# Mutating a minibinder against LSm6

The target is U6 snRNA-associated Sm-like protein LSm6, from leotiomyceta.

Target sequence: MENGASSEGRDPSAFLGEIIGAPVTVKLNSGVVYRGELQSVDGYMNIALERSEEFVDGKLRRSYGDAFIRGNNVLYISAQ

Starting minibinder sequence: SNLEFVSQEVKEALGYNMILNLYKDKKTGEFIVLTFARRGSRGMIGKNILDKPIETEAEYKAAFDENYKKALAHIAELEAQQ

Modelled complex:
């Protein structure tokens, strides 16, 4: 169990669980950014957001209700 | 999941503790780096699908170095939003 021994309780799955329901920022490989409440995320980084907003070049482009983002397009997810 | 764990690197930068995990997707054959970075309540998770298979030790190191640099750039963006 090599990775468990080296990561003092910083289990990636634990962090993902902590941010369900929280406001998150999702940046796509294209540079497009979504902000919304994280409804679900899986190990492939497929993401469901609620009350999502799409930003292009730092400007709000569109507001959505629910949004689904394919993990292949995801560059990062962050929570503050 | 269909992700086969290959190897891991652990880094520290800008106060963040970072874990970079390399996987091979059994369905597609693609190599994928997941990056987990955390500083207190702040955190990010990044994903990079590599455009080339990894076959040599030099290629492994280059992939981790590239993704470490990408993670630093994302952390800088995150910090700038304050």
């Amino acid at each position: 169990m090599e990775n468990g021994a080296s990561s003092e309780g910083r289990d990636p799955s634990a962090f993902l669980g902590e941010i369900i329901g929280a406001p998150v920022t999702v940046k796509l490989n294209s540079g497009v950014v979504y902000r919304g409440e994280l409804q679900s995320v899986d190990g492939y980084m497929n993401i469901a957001l609620e009350r999502s907003e799409e930003f292009v070049d730092g400007k709000l482009r569109r507001s959505y209700g629910d949004a689904f983002i394919r993990g292949n397009n995801v560059l990062y997810i962050s929570a503050q | 999941s269909n992700l086969e764990f290959v190897s891991q690197e652990v880094k520290e930068a800008l106060g963040y503790n970072m874990i970079l995990n390399l996987y091979k997707d059994k369905k597609t054959g693609e190599f994928i780096v997941l990056t987990f970075a955390r500083r207190g309540s702040r955190g990010m998770i990044g994903k990079n699908i590599l455009d080339k298979p990894i076959e040599t030790e030099a290629e492994y190191k280059a992939a981790f170095d590239e993704n470490y640099k990408k993670a630093l750039a994302h952390i800088a963006e995150l910090e700038a939003q304050q």

All structures here are computer models, and every effect on binding is predicted from those models rather than measured.

## 1. I45E

True or false: with I45E, the binder no longer binds as well as its parent, the starting design?

True, it is predicted to bind less well, and the parent stays. Binder I45, on strand 4, rests against target F15, L16 and M45 while its backbone hydrogen-bonds to that of target I77. The mutant cannot be placed on the target with confidence. A likely reason is the cost of burying a charged glutamate among hydrophobic side chains.

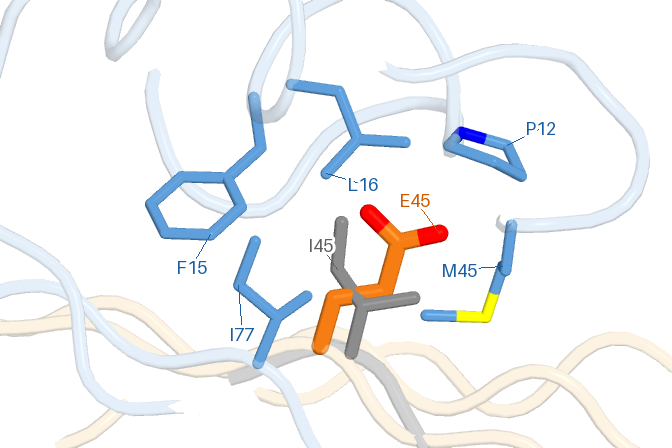
I45E with the old side chain in gray, the new one in orange, and target P12, F15, L16, M45 and I77 in blue. Only one of the repeated predictions is pictured each time, with dashes for its possible hydrogen bonds; only those that persist from model to model count as bonds in the text.

## 2. M44D+L78S

In what direction, if any, does M44D+L78S move binding?

Downward, by prediction, so neither mutation is kept. Binder M44 on strand 4 and L78 on the helix both lie against target S78 in the parent, whereas the mutant finds no reliable binding position. Short polar side chains may leave this surface poorly covered, though the effects of the mutations cannot be separated.

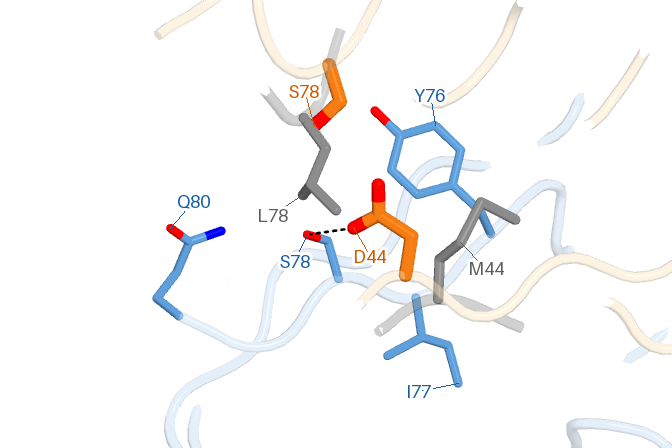
M44D+L78S, shown with target Y76, I77, S78 and Q80.

## 3. N2I

Which binds more strongly, the N2I mutant or the parent?

Neither: they look about equivalent in the models, and the parent is retained. Binder N2 sits in a loop and only grazes target Y44, as does the isoleucine. Extra hydrophobic surface probably earns little when so little of it meets the target.

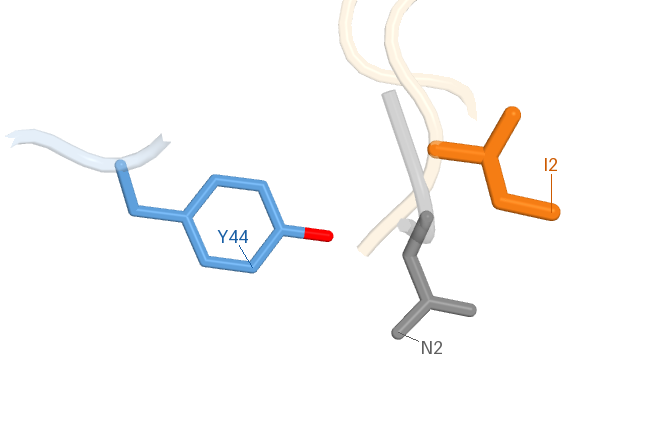
N2I beside target Y44.

## 4. I45A

Should I45A be considered a gain-of-binding mutation?

Yes, the predicted gain is large, and this mutant becomes the parent. Alanine keeps the backbone hydrogen bond to target I77 and the contact with L16, but gives up target F15 and M45. Elsewhere, binder I19 now meets target P12 and binder F36 reaches target S13 and L16, while binder R38 leaves target F15.

Pairing backbones between strands fixes how much room a side chain has. Isoleucine may be too bulky for this spot, with alanine letting the surrounding sheet settle more comfortably.

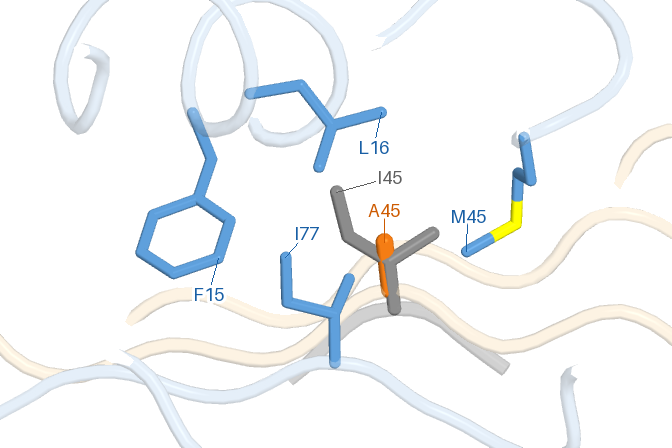
I45A, shown with target F15, L16, M45 and I77.

## 5. R38S

Is it true that R38S leaves the binder weaker than the parent?

Yes, it is predicted to be far weaker, and the mutation is dropped. Binder R38, on strand 3, lies against target P12 and forms a salt bridge with E18. Serine touches target F15 instead, and the binder shifts: its F36 trades target S13 for F15, and its H74 loses target L75. Serine has neither the reach nor the charge to pair with E18, which suggests that the salt bridge helps hold the binder in position.

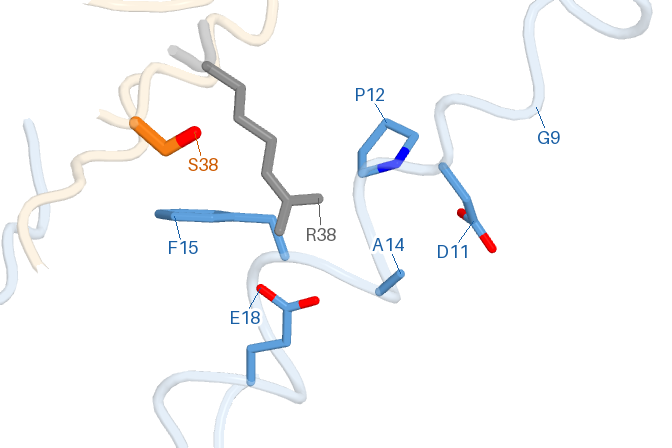
R38S, with target residues including P12, F15 and E18.

## 6. K47T

Which way, if at all, does K47T shift binding?

Sharply downward in the prediction, so the lysine stays. Binder K47, on strand 4, hydrogen-bonds to the backbone of target Y44, lies against target M45 and G71, and pairs backbones with target L75. The mutant has no dependable modelled position. Lysine offers a long hydrocarbon stem with a hydrogen-bond donor at its tip, and short, branched threonine probably cannot span the same distance.

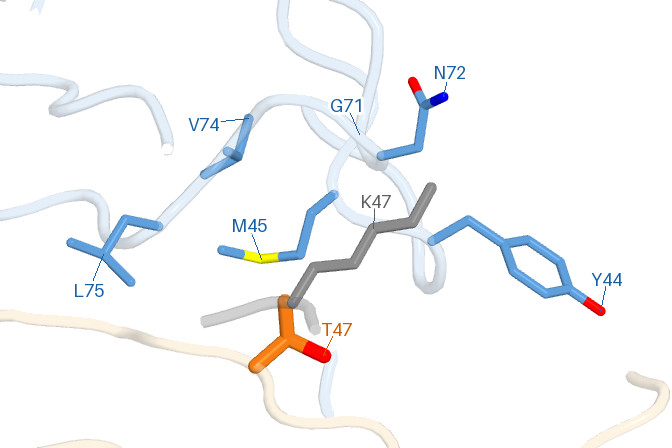
K47T, with target residues including Y44, M45, G71 and L75.

## 7. A45M

How does A45M rank against the parent?

The parent is predicted to bind far more strongly and is kept. Binder A45 fits against target L16 and pairs backbones with target I77, but with methionine no convincing complex emerges. Methionine is hydrophobic, like the isoleucine that also trails alanine here, so the likely problem is size.

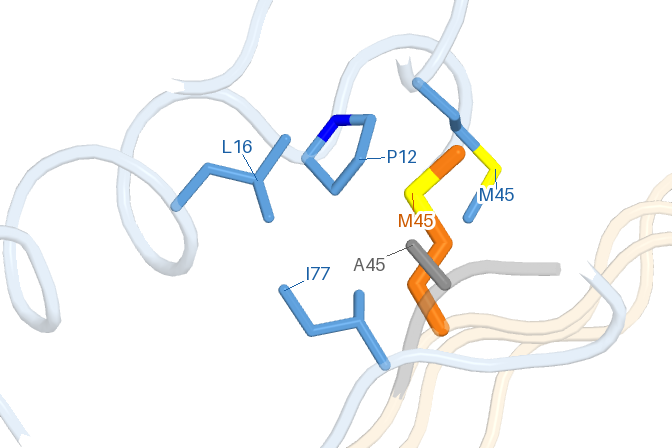
Binder mutation A45M, shown with target P12, L16, M45 and I77.

## 8. I49L

Does I49L count as a gain in binding?

No, it is computed to lose binding and is set aside. Binder I49, on strand 4, leans on target N72, while leucine makes no lasting contact with the target. The side chains are the same size, so the difference probably lies in shape: isoleucine branches nearer the backbone, which also tends to suit strands.

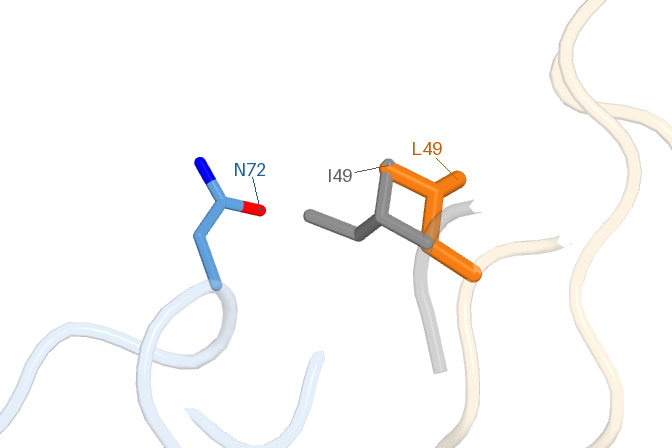
I49L beside target N72.

## 9. N17I

True or false: the N17I mutant binds less well than the parent?

True, by a wide predicted margin, and the parent stands. Binder N17, on strand 2, only brushes target P12, and isoleucine finds no steady partner. Binder I19 and R38 lose target P12 and binder F36 loses target S13, while binder R38 and A45 gain target F15. These rearrangements do not clearly explain so large a loss.

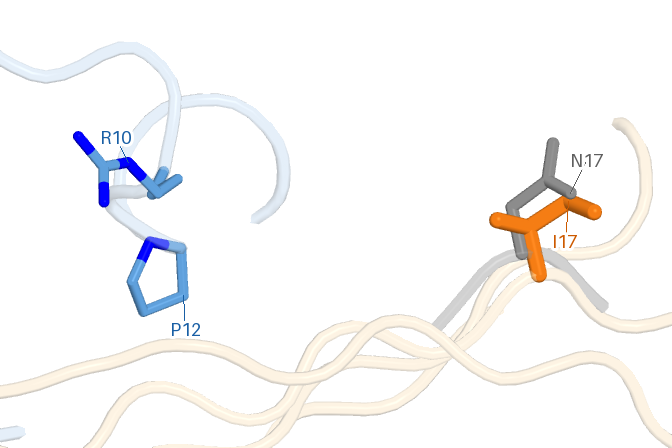
N17I, shown with target R10 and P12.

## 10. R42E+G43R

In what direction, if any, does R42E+G43R take binding?

Upward, according to the models, and this mutant becomes the parent, with I45A still in place. On strand 4, binder R42 hardly reaches target F15 and A79, whereas E42 rests on target Q80. Binder G43 offers only a backbone hydrogen bond to target A79. Arginine keeps that bond, adds a salt bridge to target E18 and lies against target I19.

Farther away, binder F5 meets target R10, and binder N21 and Y23 hydrogen-bond to the backbones of target G9 and R10, respectively. Binder I19 and R38 lose target P12, and binder F36 loses target S13. The new salt bridge is a plausible source of the gain, but neither mutation is tested alone.

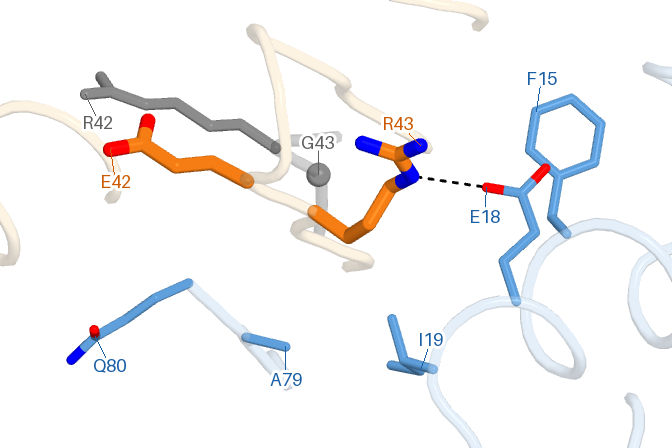
R42E+G43R, shown with target F15, E18, I19, A79 and Q80.

## 11. E42Y+R43W

Which is the stronger binder, E42Y+R43W or the parent?

The parent, by a large predicted margin, so it carries on. Its E42 touches target Q80, and its R43 engages target E18, I19 and the backbone of A79. The mutant cannot be reliably positioned. Tryptophan cannot form the salt bridge, and neighbouring aromatic rings may crowd the strand pairing, but either mutation could be responsible.

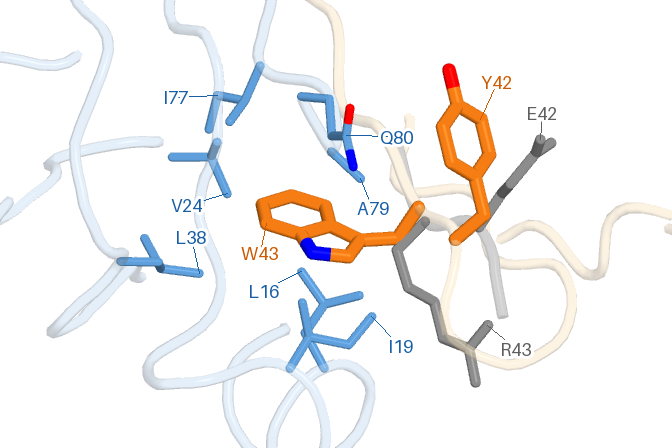
E42Y+R43W, with target residues including L16, I19, A79 and Q80.

## 12. Y23H

Is Y23H a gain-of-binding mutation?

No, predicted binding falls, and the tyrosine is retained. Binder Y23, on strand 2, hydrogen-bonds to the backbone of target R10 and sits against target P12. Histidine holds no consistent contact. It is shorter and more polar, so it probably falls short of the backbone and offers the proline a poorer surface.

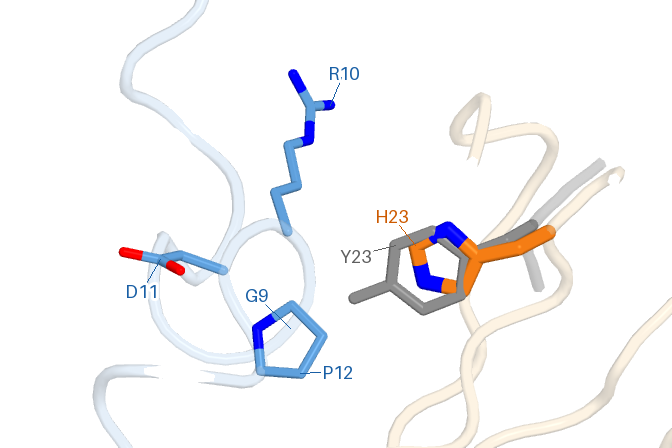
Y23H, shown with target G9, R10, D11 and P12.

## 13. N2L+K47L

True or false: with N2L+K47L, the binder falls short of the parent?

True, modelled binding is much weaker, and both mutations are discarded. The backbone of binder N2 hydrogen-bonds to target Y44 in this parent, but L2 merely skims that residue. Binder L47 preserves the contact with target M45 and the backbone pairing with L75, yet loses lysine's hydrogen bonds to the backbones of target Y44 and G71.

Binder F36, A45 and I49 gain contacts with target G9, M45 and N72, respectively, while binder Y23 leaves target P12 and binder R38 loses its salt bridge to target E18. Together with K47T, this suggests that lysine's charged tip matters, although N2L may contribute.

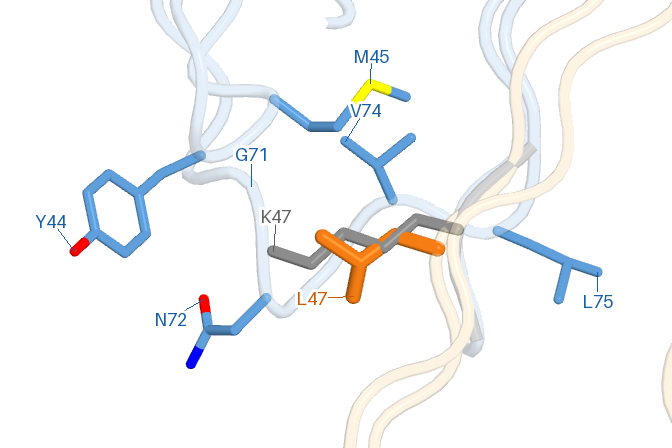
K47L, with target residues including Y44, M45, G71 and L75.

## 14. N2D+Y23I

Does N2D+Y23I move binding up, down or not at all?

Far down, by prediction, and the parent is unchanged. In the parent, binder N2 bonds through its backbone to target Y44, and binder Y23 engages target R10 and P12. The mutant yields no trustworthy arrangement with the target. Isoleucine, like histidine, lacks tyrosine's reach and hydroxyl, which may explain the loss, but the new negative charge at binder position 2 cannot be ruled out.

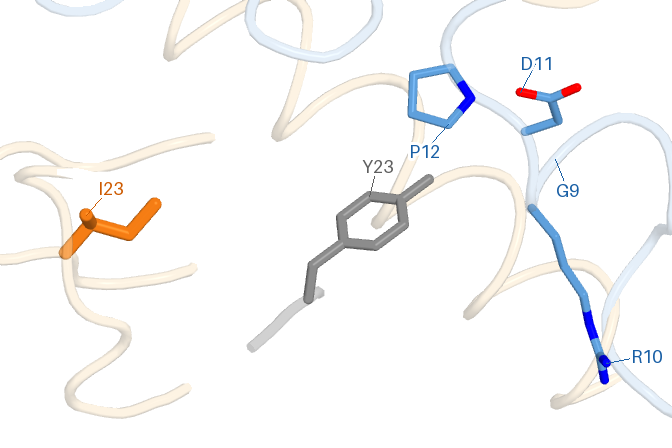
Y23I, with the mutant laid onto the parent's pose beside target G9, R10, D11 and P12.

## 15. L3F

Between L3F and the parent, which binds more tightly?

The parent is expected to, and it remains in place. Binder L3, on strand 1, rests on target Y44. Phenylalanine does the same, and binder N2 gains packing against that tyrosine too. The contacts do not explain the decline.

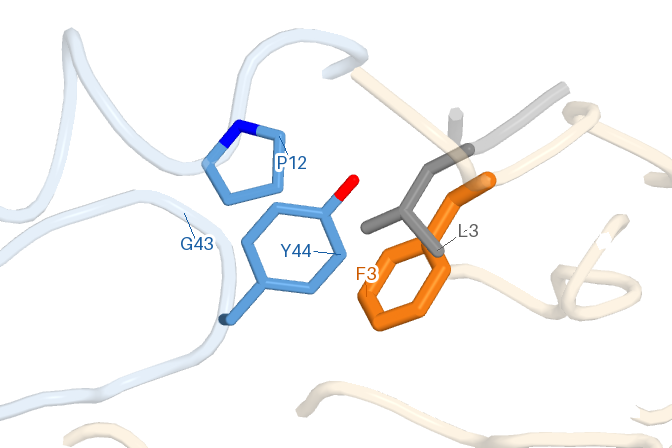
L3F, shown with target P12, G43 and Y44.

## 16. S1V+F5Q

Should S1V+F5Q be called a gain-of-binding mutant?

No, it loses binding in the prediction and is not carried forward. At the binder's tip, S1 scarcely meets target Y44, whereas valine settles against target G43 and Y44. On strand 1, binder F5 lies against target R10, and glutamine replaces that packing with a hydrogen bond.

Binder I19 and F36 gain target G9, and F36 also gains target R10. However, binder Y23 loses target P12, and binder R38 loses target F15 and its salt bridge to E18. The added loop contacts seem a poor trade for those on the target's helix, though neither mutation can be singled out.

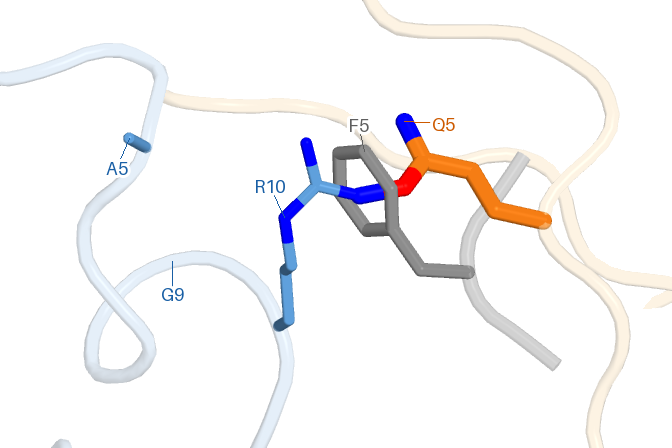
F5Q, shown with target A5, G9 and R10.

## 17. Q8V

Is it true that Q8V weakens binding relative to the parent?

Yes, computed binding is weaker, so the glutamine stays. Binder Q8, on strand 1, makes only glancing contact with target G9, while valine touches target G4. That contact lies near the end of the target chain, which may be too mobile to offer much, but the reason for the loss is unclear.

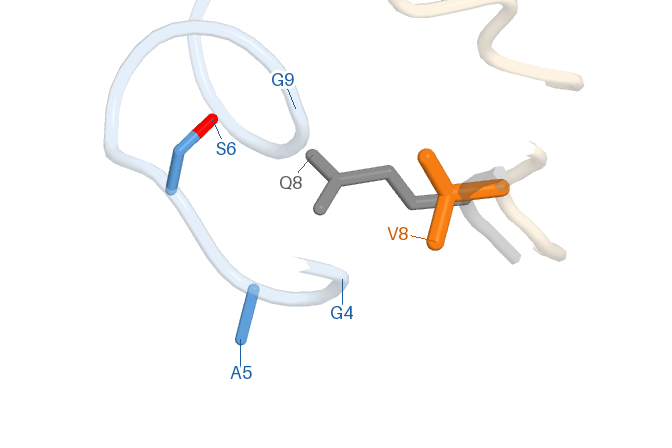
Q8V, shown with target G4, A5, S6 and G9.

## 18. M44F

Which way, if any, does M44F move binding?

Upward, by prediction, and the mutation is kept. Binder M44, on strand 4, lies against target S78, whereas phenylalanine rests on target Y76. The backbone of neighbouring binder R43 also gains a hydrogen bond to target S78. Packing one aromatic ring against another may seat this stretch of strand more firmly.

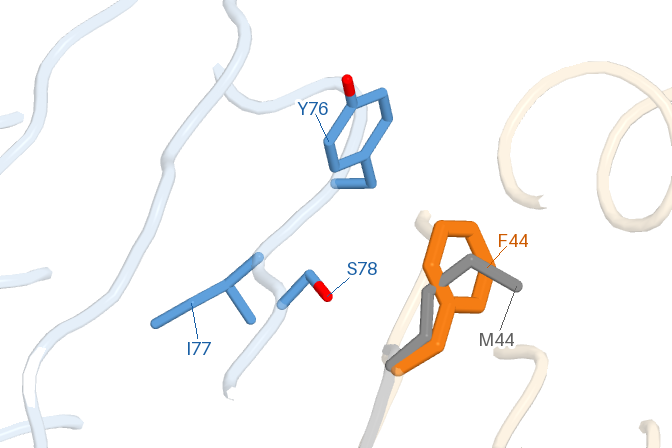
M44F, shown with target Y76, I77 and S78.

## Which design comes out best?

The best design carries R42E+G43R+M44F+I45A, all on strand 4. It is predicted to bind far better than the starting design, and its interface is modelled with confidence.

Final sequence: SNLEFVSQEVKEALGYNMILNLYKDKKTGEFIVLTFARRGSERFAGKNILDKPIETEAEYKAAFDENYKKALAHIAELEAQQ

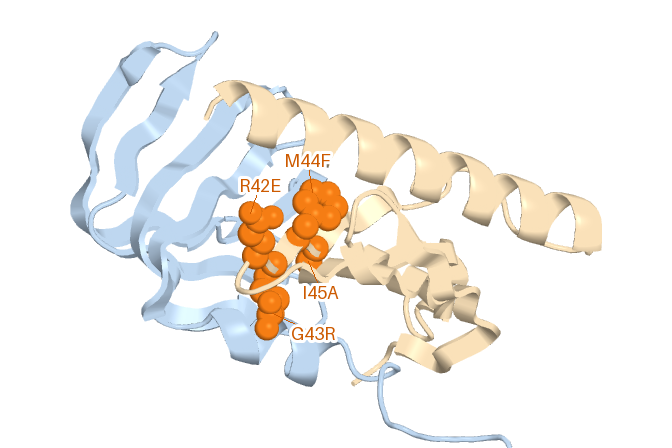
The whole final complex, with the target in pale blue, the binder in pale orange and the side chains that differ from the start as orange spheres.

## What does this target want from a binder?

The predictions favor a strand that pairs with the target's own, joining the backbones of binder positions 43, 45 and 47 to target A79, I77 and L75. Position 45 does best with a small alanine facing the hydrophobic patch around target F15 and L16. Position 47 suits lysine, which lies along target M45 and reaches the backbones of target Y44 and G71. Position 44 benefits from an aromatic ring against target Y76, and position 49 prefers isoleucine to leucine. Arginine at 43, favored together with glutamate at 42, reaches target E18 and I19.

Around that strand, the models favor keeping binder R38 paired with target E18, and binder Y23 against target P12 and the backbone of R10. Binder L3, Q8 and N17 each outperform the replacement tried, for less evident reasons. In the final model, binder F36 also covers target P12 and F15, while the binder's helix sets H74 and L78 against target Y76 and pairs E77 with target K27, though none of these is tested alone.

The predictions argue against bulk or negative charge at binder position 45, shorter side chains at 23, 38 and 47, paired aromatics at 42 and 43, and short polar residues at 44 and 78 together. They also disfavor gaining contacts at the rim at the expense of those with target P12 and E18.